User: What surface of the ribosomal silencing factor RsfS from Microthrix does this 81-residue minibinder cover?

Target: MTLETDELTNLDVDTVALARAASFAADAKDGAAIEVLDVSGVQVMCDVFVLVSGRTERQVKAIADEVEAVVRERTGRTPQSVEGRDSLRWVLLDYGDVIVHAFVEEDRGYYRLERLYGDVPRLQWQ

Starting binder: SSEAKALFKLLVAIGMVAGVRRELKSGPVDEEKRKFIQSVLQQAKQLLEEAKELAPDSDKILKANIDDVMAQVLELIKENQ

This is the structural model for those sequences.
């Protein structure tokens, strides 16, 4: 599945490829509520958030591990930093241009972030 | 909702902190780079203040995460004066 070009006209193709790999990996581990948000118009330090939730700390670990593995396999890239590995309730994988957020569903204070789409473009990742 | 807005502001601030840490690791910090870093940190601080006001008291996890990232921002401001 490729991302649609109209939603990606302002993003680097390498950034899109990384976000797609991360989303694919999260889906492969049954990640829920996967969203890819173009935040490049909101702030200057990164371009894309990939958001995903798991039901448990164990699933969040599986998602984060798979994201690292698939992104490395498909793009050659590894995270510049990783936060939250000790607790596994909110894991952040910082690739620079893409930040992957993996949350335990119960803990992230679930908001349907889909309601913010009017403020930021979302990318189709499937 | 105000809770959704608070969470989004927190996520944006987290991205700003991550970016500042990357800038600090990427090479020497001259005066122009220091001014840029401080500008970003002040914006992140403002977002977190807004997020704190928007987050309901009942969402203890969200408030704790905002406080944690604020502490990181304040430390980075101090380290980069």

Model: It covers a largely hydrophobic face of the target's sheet, including Phe49, Leu51, Trp90 and His101, and the neighbouring loops that carry Val42, Met45 and Tyr111. The binder's first helix makes most of the contacts, with help from the second and third. All structures and outcomes here are predicted, and none is measured. Each mutant is compared with the baseline, the best design so far.

User: What does the substitution M16Y do to the binder?

Model: It ranks worse than the start, which remains the baseline. Met16, in the first helix, rests against the target's Gln43 and Met45. The mutant cannot be placed reliably, but a rigid ring may fit this loop less well than flexible methionine.

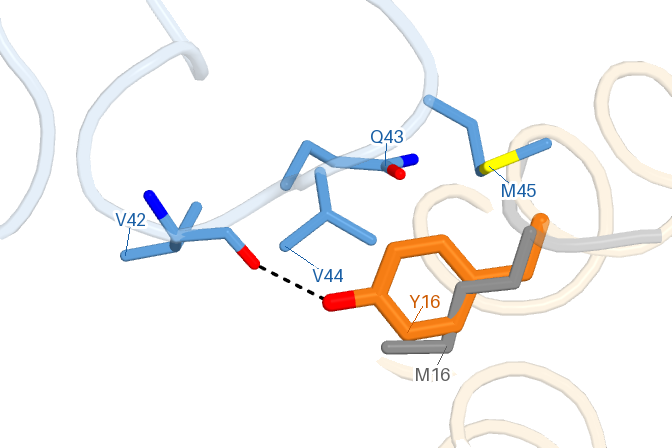
M16Y beside target Gln43 and Met45, with the old side chain gray, the new one orange and target residues blue. These views use one predicted model apiece and draw its polar contacts as dashes; the text counts only contacts that most of the models share.

User: What about E3D with L10E?

Model: The pair scores below the baseline and is dropped. Binder Glu3 hydrogen-bonds to target Tyr111, and binder Leu10 lies against target Trp90. With no dependable structure for the mutant, either the shorter reach of aspartate or a charge beside tryptophan could be responsible.

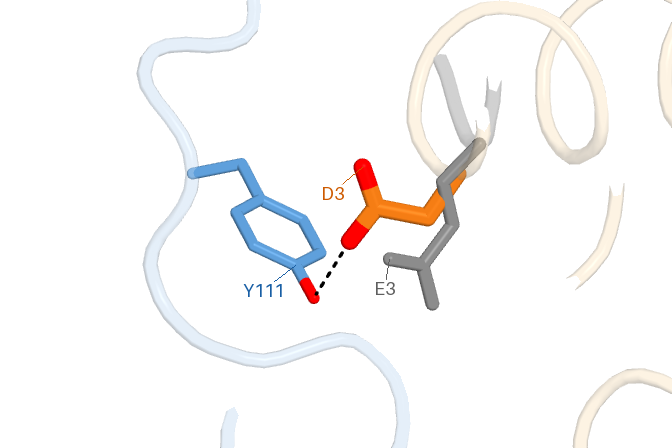
E3D beside target Tyr111.

User: And V12L?

Model: It ranks far better and becomes the baseline. In the first helix, Val12 touches target Val42 and Gln43. Leucine keeps Val42, reaches the target's Val39 and Phe49, and forms a backbone hydrogen bond to Gln43. Binder Phe8 also gains contact with Phe49. The longer side chain probably fills hydrophobic space between loop and sheet.

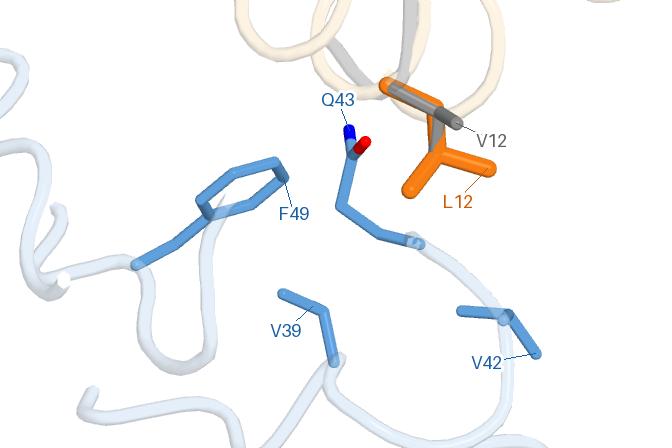
V12L among target Val39, Val42, Gln43 and Phe49.

User: How does L11I fare?

Model: It is predicted to impair binding greatly, so Leu11 stays. This leucine sits on the target's sheet, against Phe49, Leu51, Trp90, His101 and Phe103. Isoleucine loses Leu51 and Phe103, and other contacts go too, including that of binder Phe8 with Phe49. The two side chains are the same size, which suggests that branching near the backbone fits poorly in these surroundings.

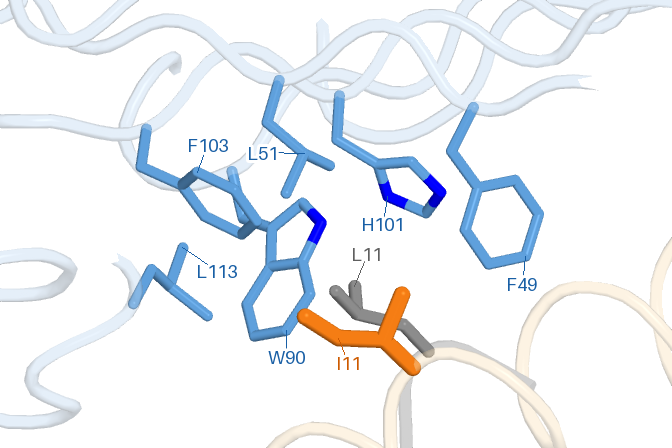
L11I among target Phe49, Leu51, Trp90, His101 and Phe103.

User: What happens with G15S and A64G?

Model: This mutant scores far below the baseline and is set aside. Binder Gly15 only grazes the target, whereas serine meets target Phe49, and the hydrogen bond from binder Leu12 to target Gln43 disappears. Position 64, in the third helix, has no lasting contact either way. Serine may crowd the interface, or glycine may loosen that helix.

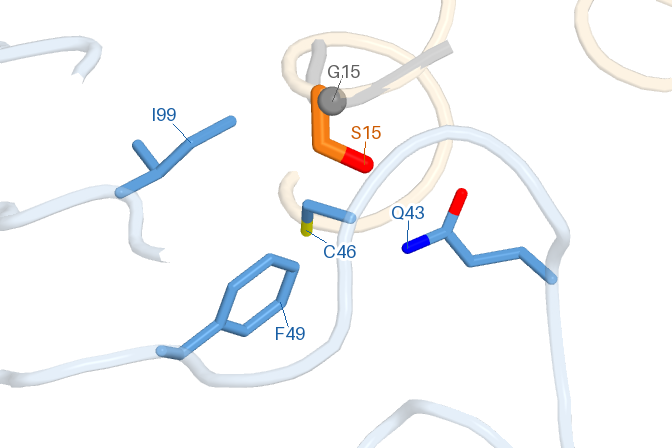
G15S near target Gln43, Cys46, Phe49 and Ile99.

User: What about R22M?

Model: It is expected to be a much weaker binder, so Arg22 stays. From the first helix, this arginine forms a salt bridge with target Asp94 and hydrogen bonds to the backbone of target Met45 and Gly96. Methionine can supply neither, which may be why the mutant has no convincing placement.

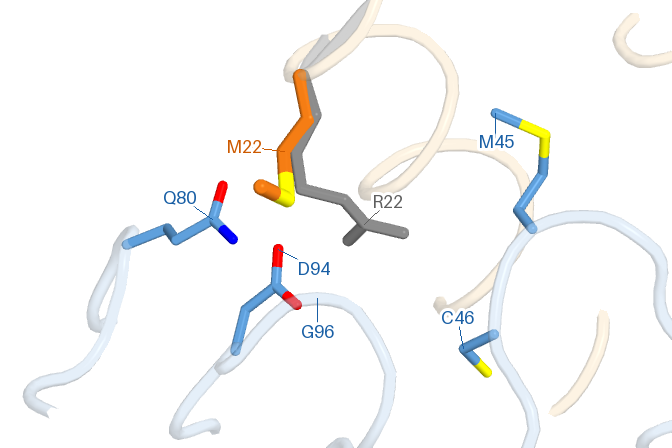
R22M, laid onto the baseline's pose, near target Met45, Asp94 and Gly96.

User: And L11I together with I14M?

Model: It ranks about level with the baseline, which is unchanged. Binder Ile11 lacks leucine's contact with target Phe103 but here retains Leu51. One helical turn along, Ile14 touches only target Trp90, while methionine also reaches Leu92 and His101. Since L11I alone ranks far worse, Met14 appears to compensate, perhaps through that wider coverage of the sheet.

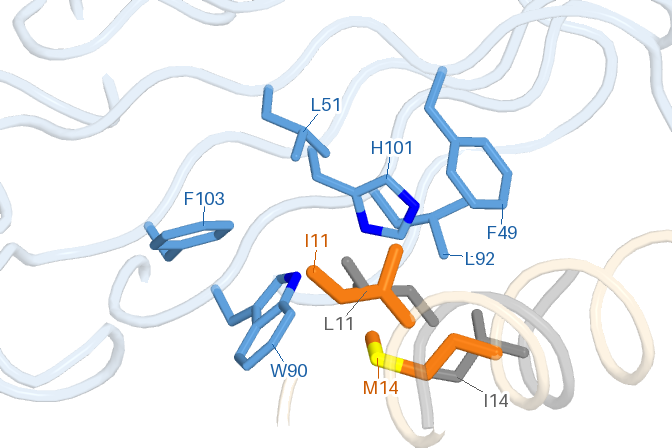
L11I and I14M against target Leu51, Trp90, Leu92, His101 and Phe103.

User: How does R22L compare?

Model: It ranks far worse and is not kept. The model finds no trustworthy binding arrangement. Leucine suits a helix but, like methionine, cannot replace arginine's salt bridge and hydrogen bonds, so the loss of polar contacts is again the likely cause.

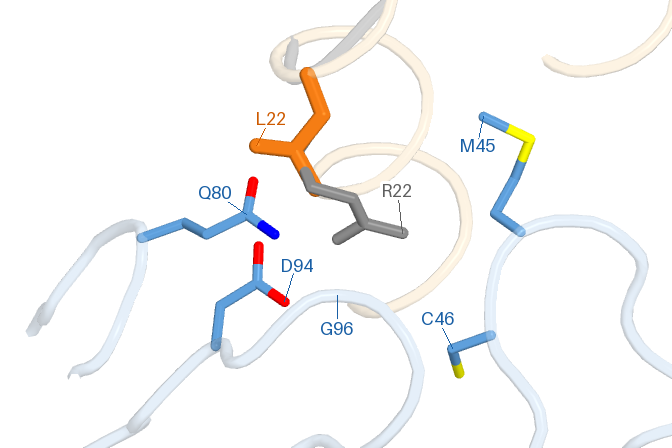
R22L, laid onto the baseline's pose, near target Met45, Asp94 and Gly96.

User: What do A18L and V40T do?

Model: Together they are predicted to impair binding severely, and both are dropped. Binder Ala18 skims target Asp94 and Ile99, while Val40, in the second helix, leans on target Met45. The mutant's position is uncertain. Leucine could be too bulky, or threonine too polar beside methionine.

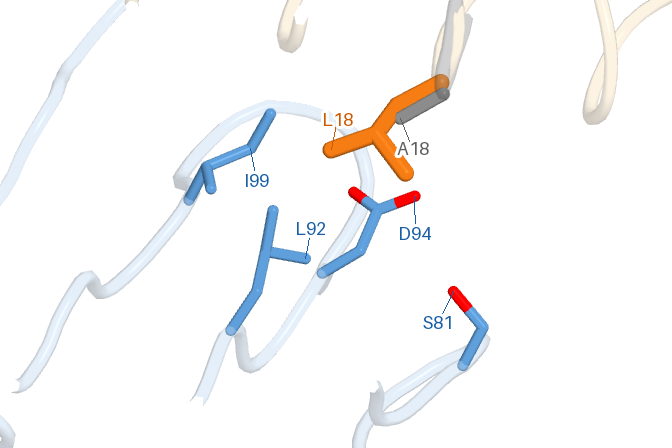
A18L, laid onto the baseline's pose, near target Ser81, Leu92, Asp94 and Ile99.

User: What about L7F with I61A?

Model: This mutant scores above the baseline and replaces it. Binder Leu7 hardly reaches the target, whereas phenylalanine lies against the target's Trp90, Phe103, Tyr111 and Leu113. In the third helix, Ala61 gives up isoleucine's contact with target Asp107, and binder Asn65 leaves Trp90. A ring filling an aromatic hollow is a plausible explanation, though neither substitution is tested alone.

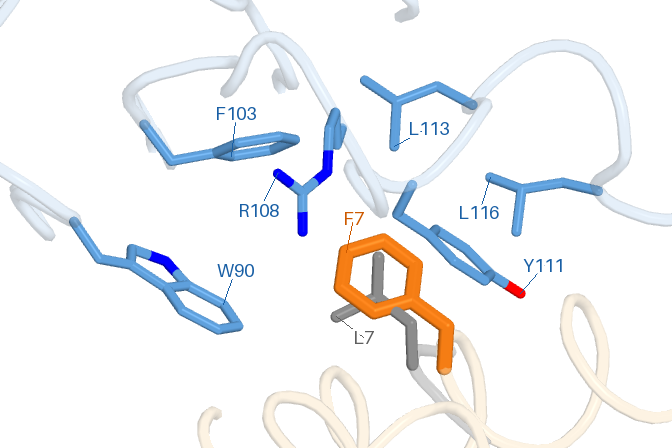
L7F among target Trp90, Phe103, Tyr111 and Leu113.

User: And E3K?

Model: It ranks worse, so Glu3 stays. Both side chains touch target Tyr111, and the contacts do not explain the difference. One possibility is that a negative charge better suits the beginning of the binder's helix.

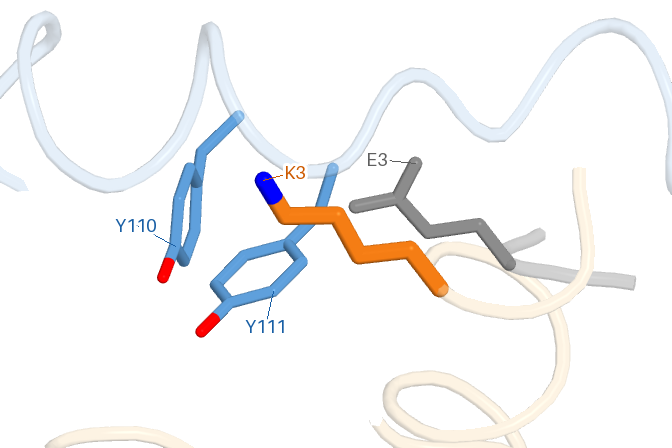
E3K beside target Tyr110 and Tyr111.

User: How do L11R and A18V fare?

Model: The pair scores far below the baseline and is discarded. The binder sits differently: Arg11 leaves leucine's site on the sheet and hydrogen-bonds to the backbone of target Met45, while Val18 brushes target Val42 instead of Asp94 and Ile99. The cost of burying a charge could drive this shift, although valine may contribute.

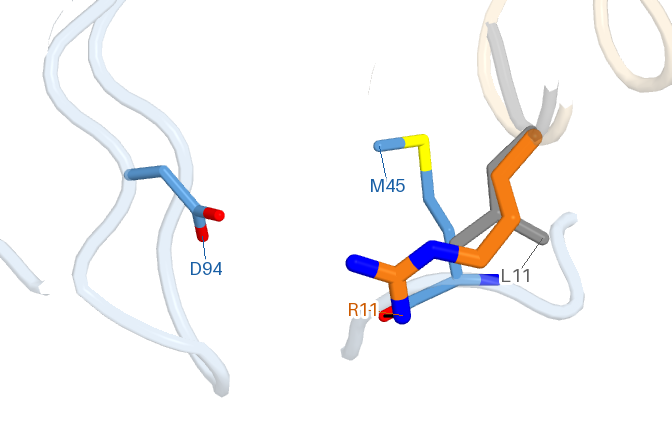
L11R near target Met45 and Asp94, with the old binder laid onto the new pose.

User: What about E3R with L11Y?

Model: A much weaker binder is expected, and the baseline holds. No reliable structure shows what replaces the contacts of Glu3 with target Tyr111 and of Leu11 with the sheet. Tyrosine may be too large for leucine's site, and arginine reverses the charge at position 3, as lysine does.

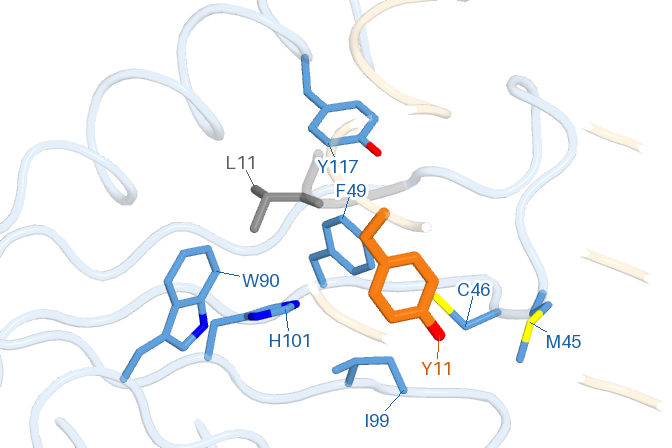
L11Y with target Met45, Phe49, Trp90 and His101.

User: And R22Y?

Model: It ranks far worse, leaving Arg22 in place. Tyrosine keeps a contact with target Gln80 but loses the bonds to Asp94, Met45 and Gly96. Gains elsewhere, including a hydrogen bond from binder Asp59 to target Tyr110, apparently cannot make up for them.

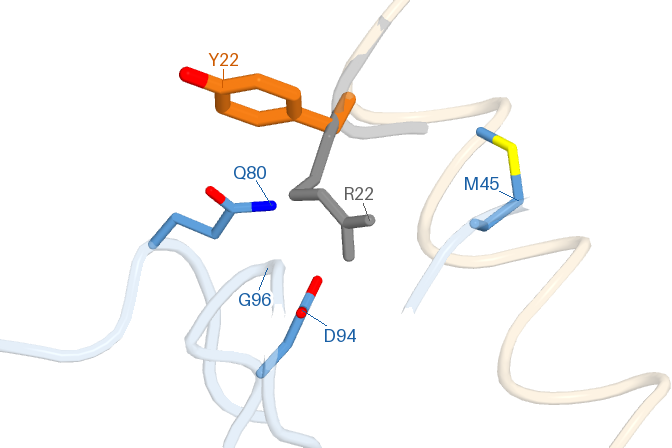
R22Y near target Met45, Gln80, Asp94 and Gly96.

User: What happens with S1N and F7R?

Model: Binding is predicted to be greatly impaired, and neither is kept. Ser1, at the binder's tip, only brushes target Arg115, while Phe7 nestles among the target's aromatic rings. Trading that phenylalanine for a charge seems the likelier cause, but the substitutions come together and the mutant's placement is unresolved.

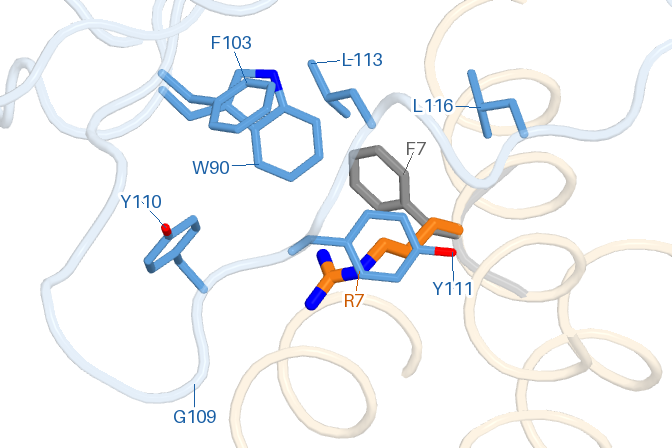
F7R, laid onto the baseline's pose, among target Trp90, Phe103, Tyr111 and Leu113.

User: How about M16I with G19W?

Model: This mutant scores far below the baseline, which stands. Binder Met16 rests on target Gln43 and Met45, but isoleucine merely grazes Gln43. Binder Trp19 presses on Met45, which glycine scarcely touches. Meanwhile, binder Arg22 loses its hydrogen bonds to the target's backbone, and binder Val40 loses Met45. The large ring may wedge these neighbours away from the loop, though isoleucine could share the blame.

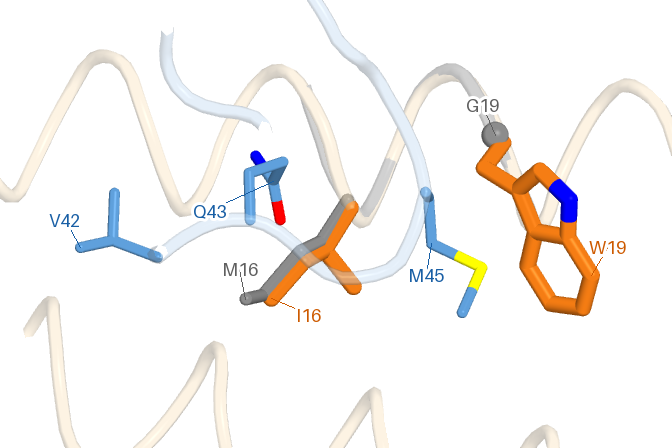
M16I and G19W beside target Val42, Gln43 and Met45.

User: What does K5I do?

Model: It ranks about the same, so Lys5 stays. That lysine, in the first helix, makes no consistent contact. Isoleucine reaches target Leu116 and Tyr117, and binder Phe8 picks up target Leu113, so extra contacts do not always bring a better rank.

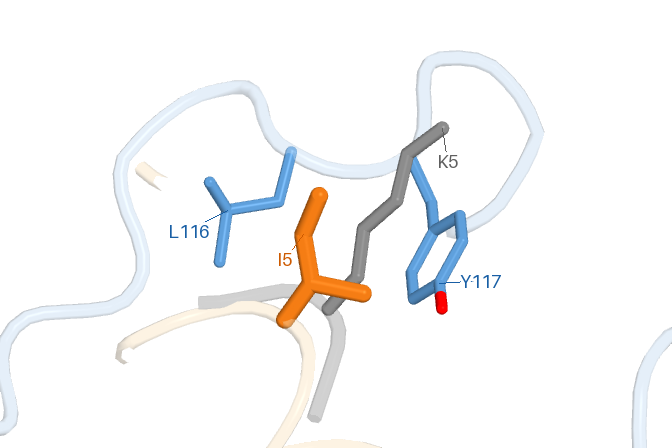
K5I beside target Leu116 and Tyr117.

User: And I14P?

Model: It is expected to be a far weaker binder and is dropped. Binder Ile14 lies against target Trp90, whereas the mutant has no well-defined position. Proline lacks the backbone hydrogen that a helix needs, so it probably distorts the main binding helix.

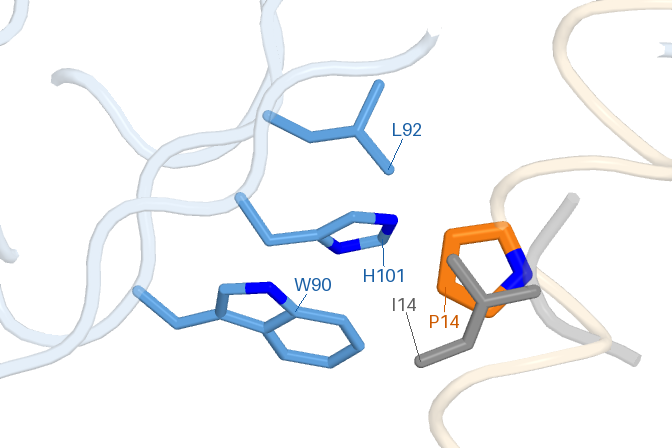
I14P near target Trp90, Leu92 and His101.

User: And I14A?

Model: It ranks better and becomes the baseline. Alanine still touches target Trp90. Binder Leu11 gains target Phe103, binder Ala18 gains target Asp94, and binder Ala61 gains target Asp107, although binder Leu12 loses some contact with target Gln43. A small, helix-favoring residue may let its neighbours settle closer. Size cannot be the whole explanation, since methionine appears to help here alongside Ile11.

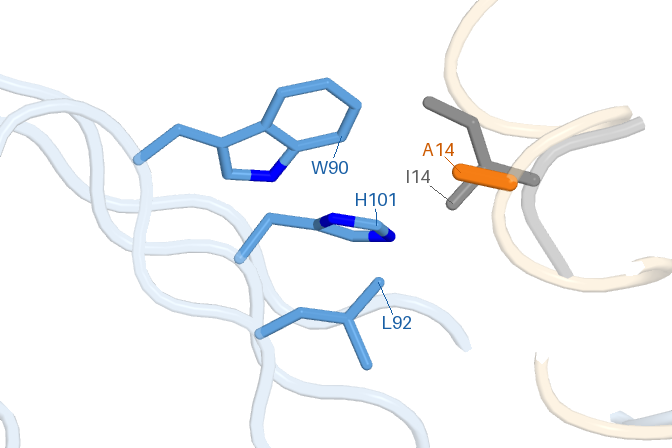
I14A near target Trp90, Leu92 and His101.

User: Which design ranks best overall?

Model: The one carrying V12L, L7F, I61A and I14A. It ranks far better than the start, and its interface is predicted with confidence.

Final binder: SSEAKAFFKLLLAAGMVAGVRRELKSGPVDEEKRKFIQSVLQQAKQLLEEAKELAPDSDKALKANIDDVMAQVLELIKENQ

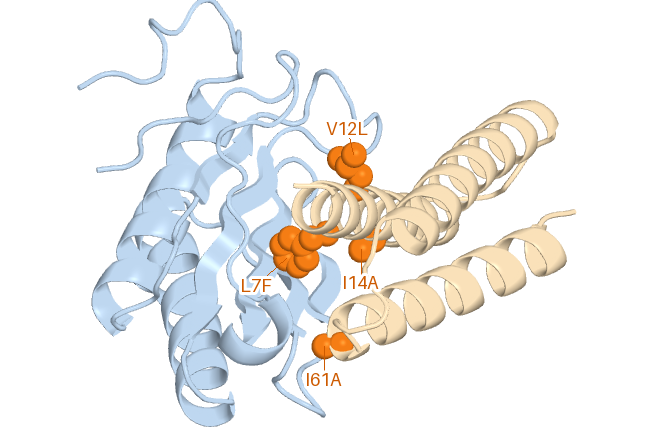
The whole final complex, with the target pale blue, the binder pale orange and the side chains that differ from the start as orange spheres.

User: What does this target want from a binder?

Model: The predictions favor a helix that lays well-fitted hydrophobic side chains across the sheet and its loops. On the binder, that means leucine at 11 over target Phe49, Leu51 and Trp90, leucine at 12 between target Val42 and Phe49, and probably phenylalanine at 7 beside target Phe103 and Tyr111. Binder Phe8 also covers a broad hydrophobic patch, though it is never varied. Alanine is favored at 14 when Leu11 is present, methionine at 16 beside target Gln43 and Met45, and glutamate at 3. Binder Arg22 supplies the polar anchor to target Asp94 and nearby backbone, and methionine, leucine and tyrosine all rank far worse there.

The predictions also argue against proline within the binding helix. Less certainly, because the evidence comes from paired substitutions, they disfavor charges at binder positions 7, 10 and 11, and larger side chains at 15, 18 and 19, where the helix passes close to the target.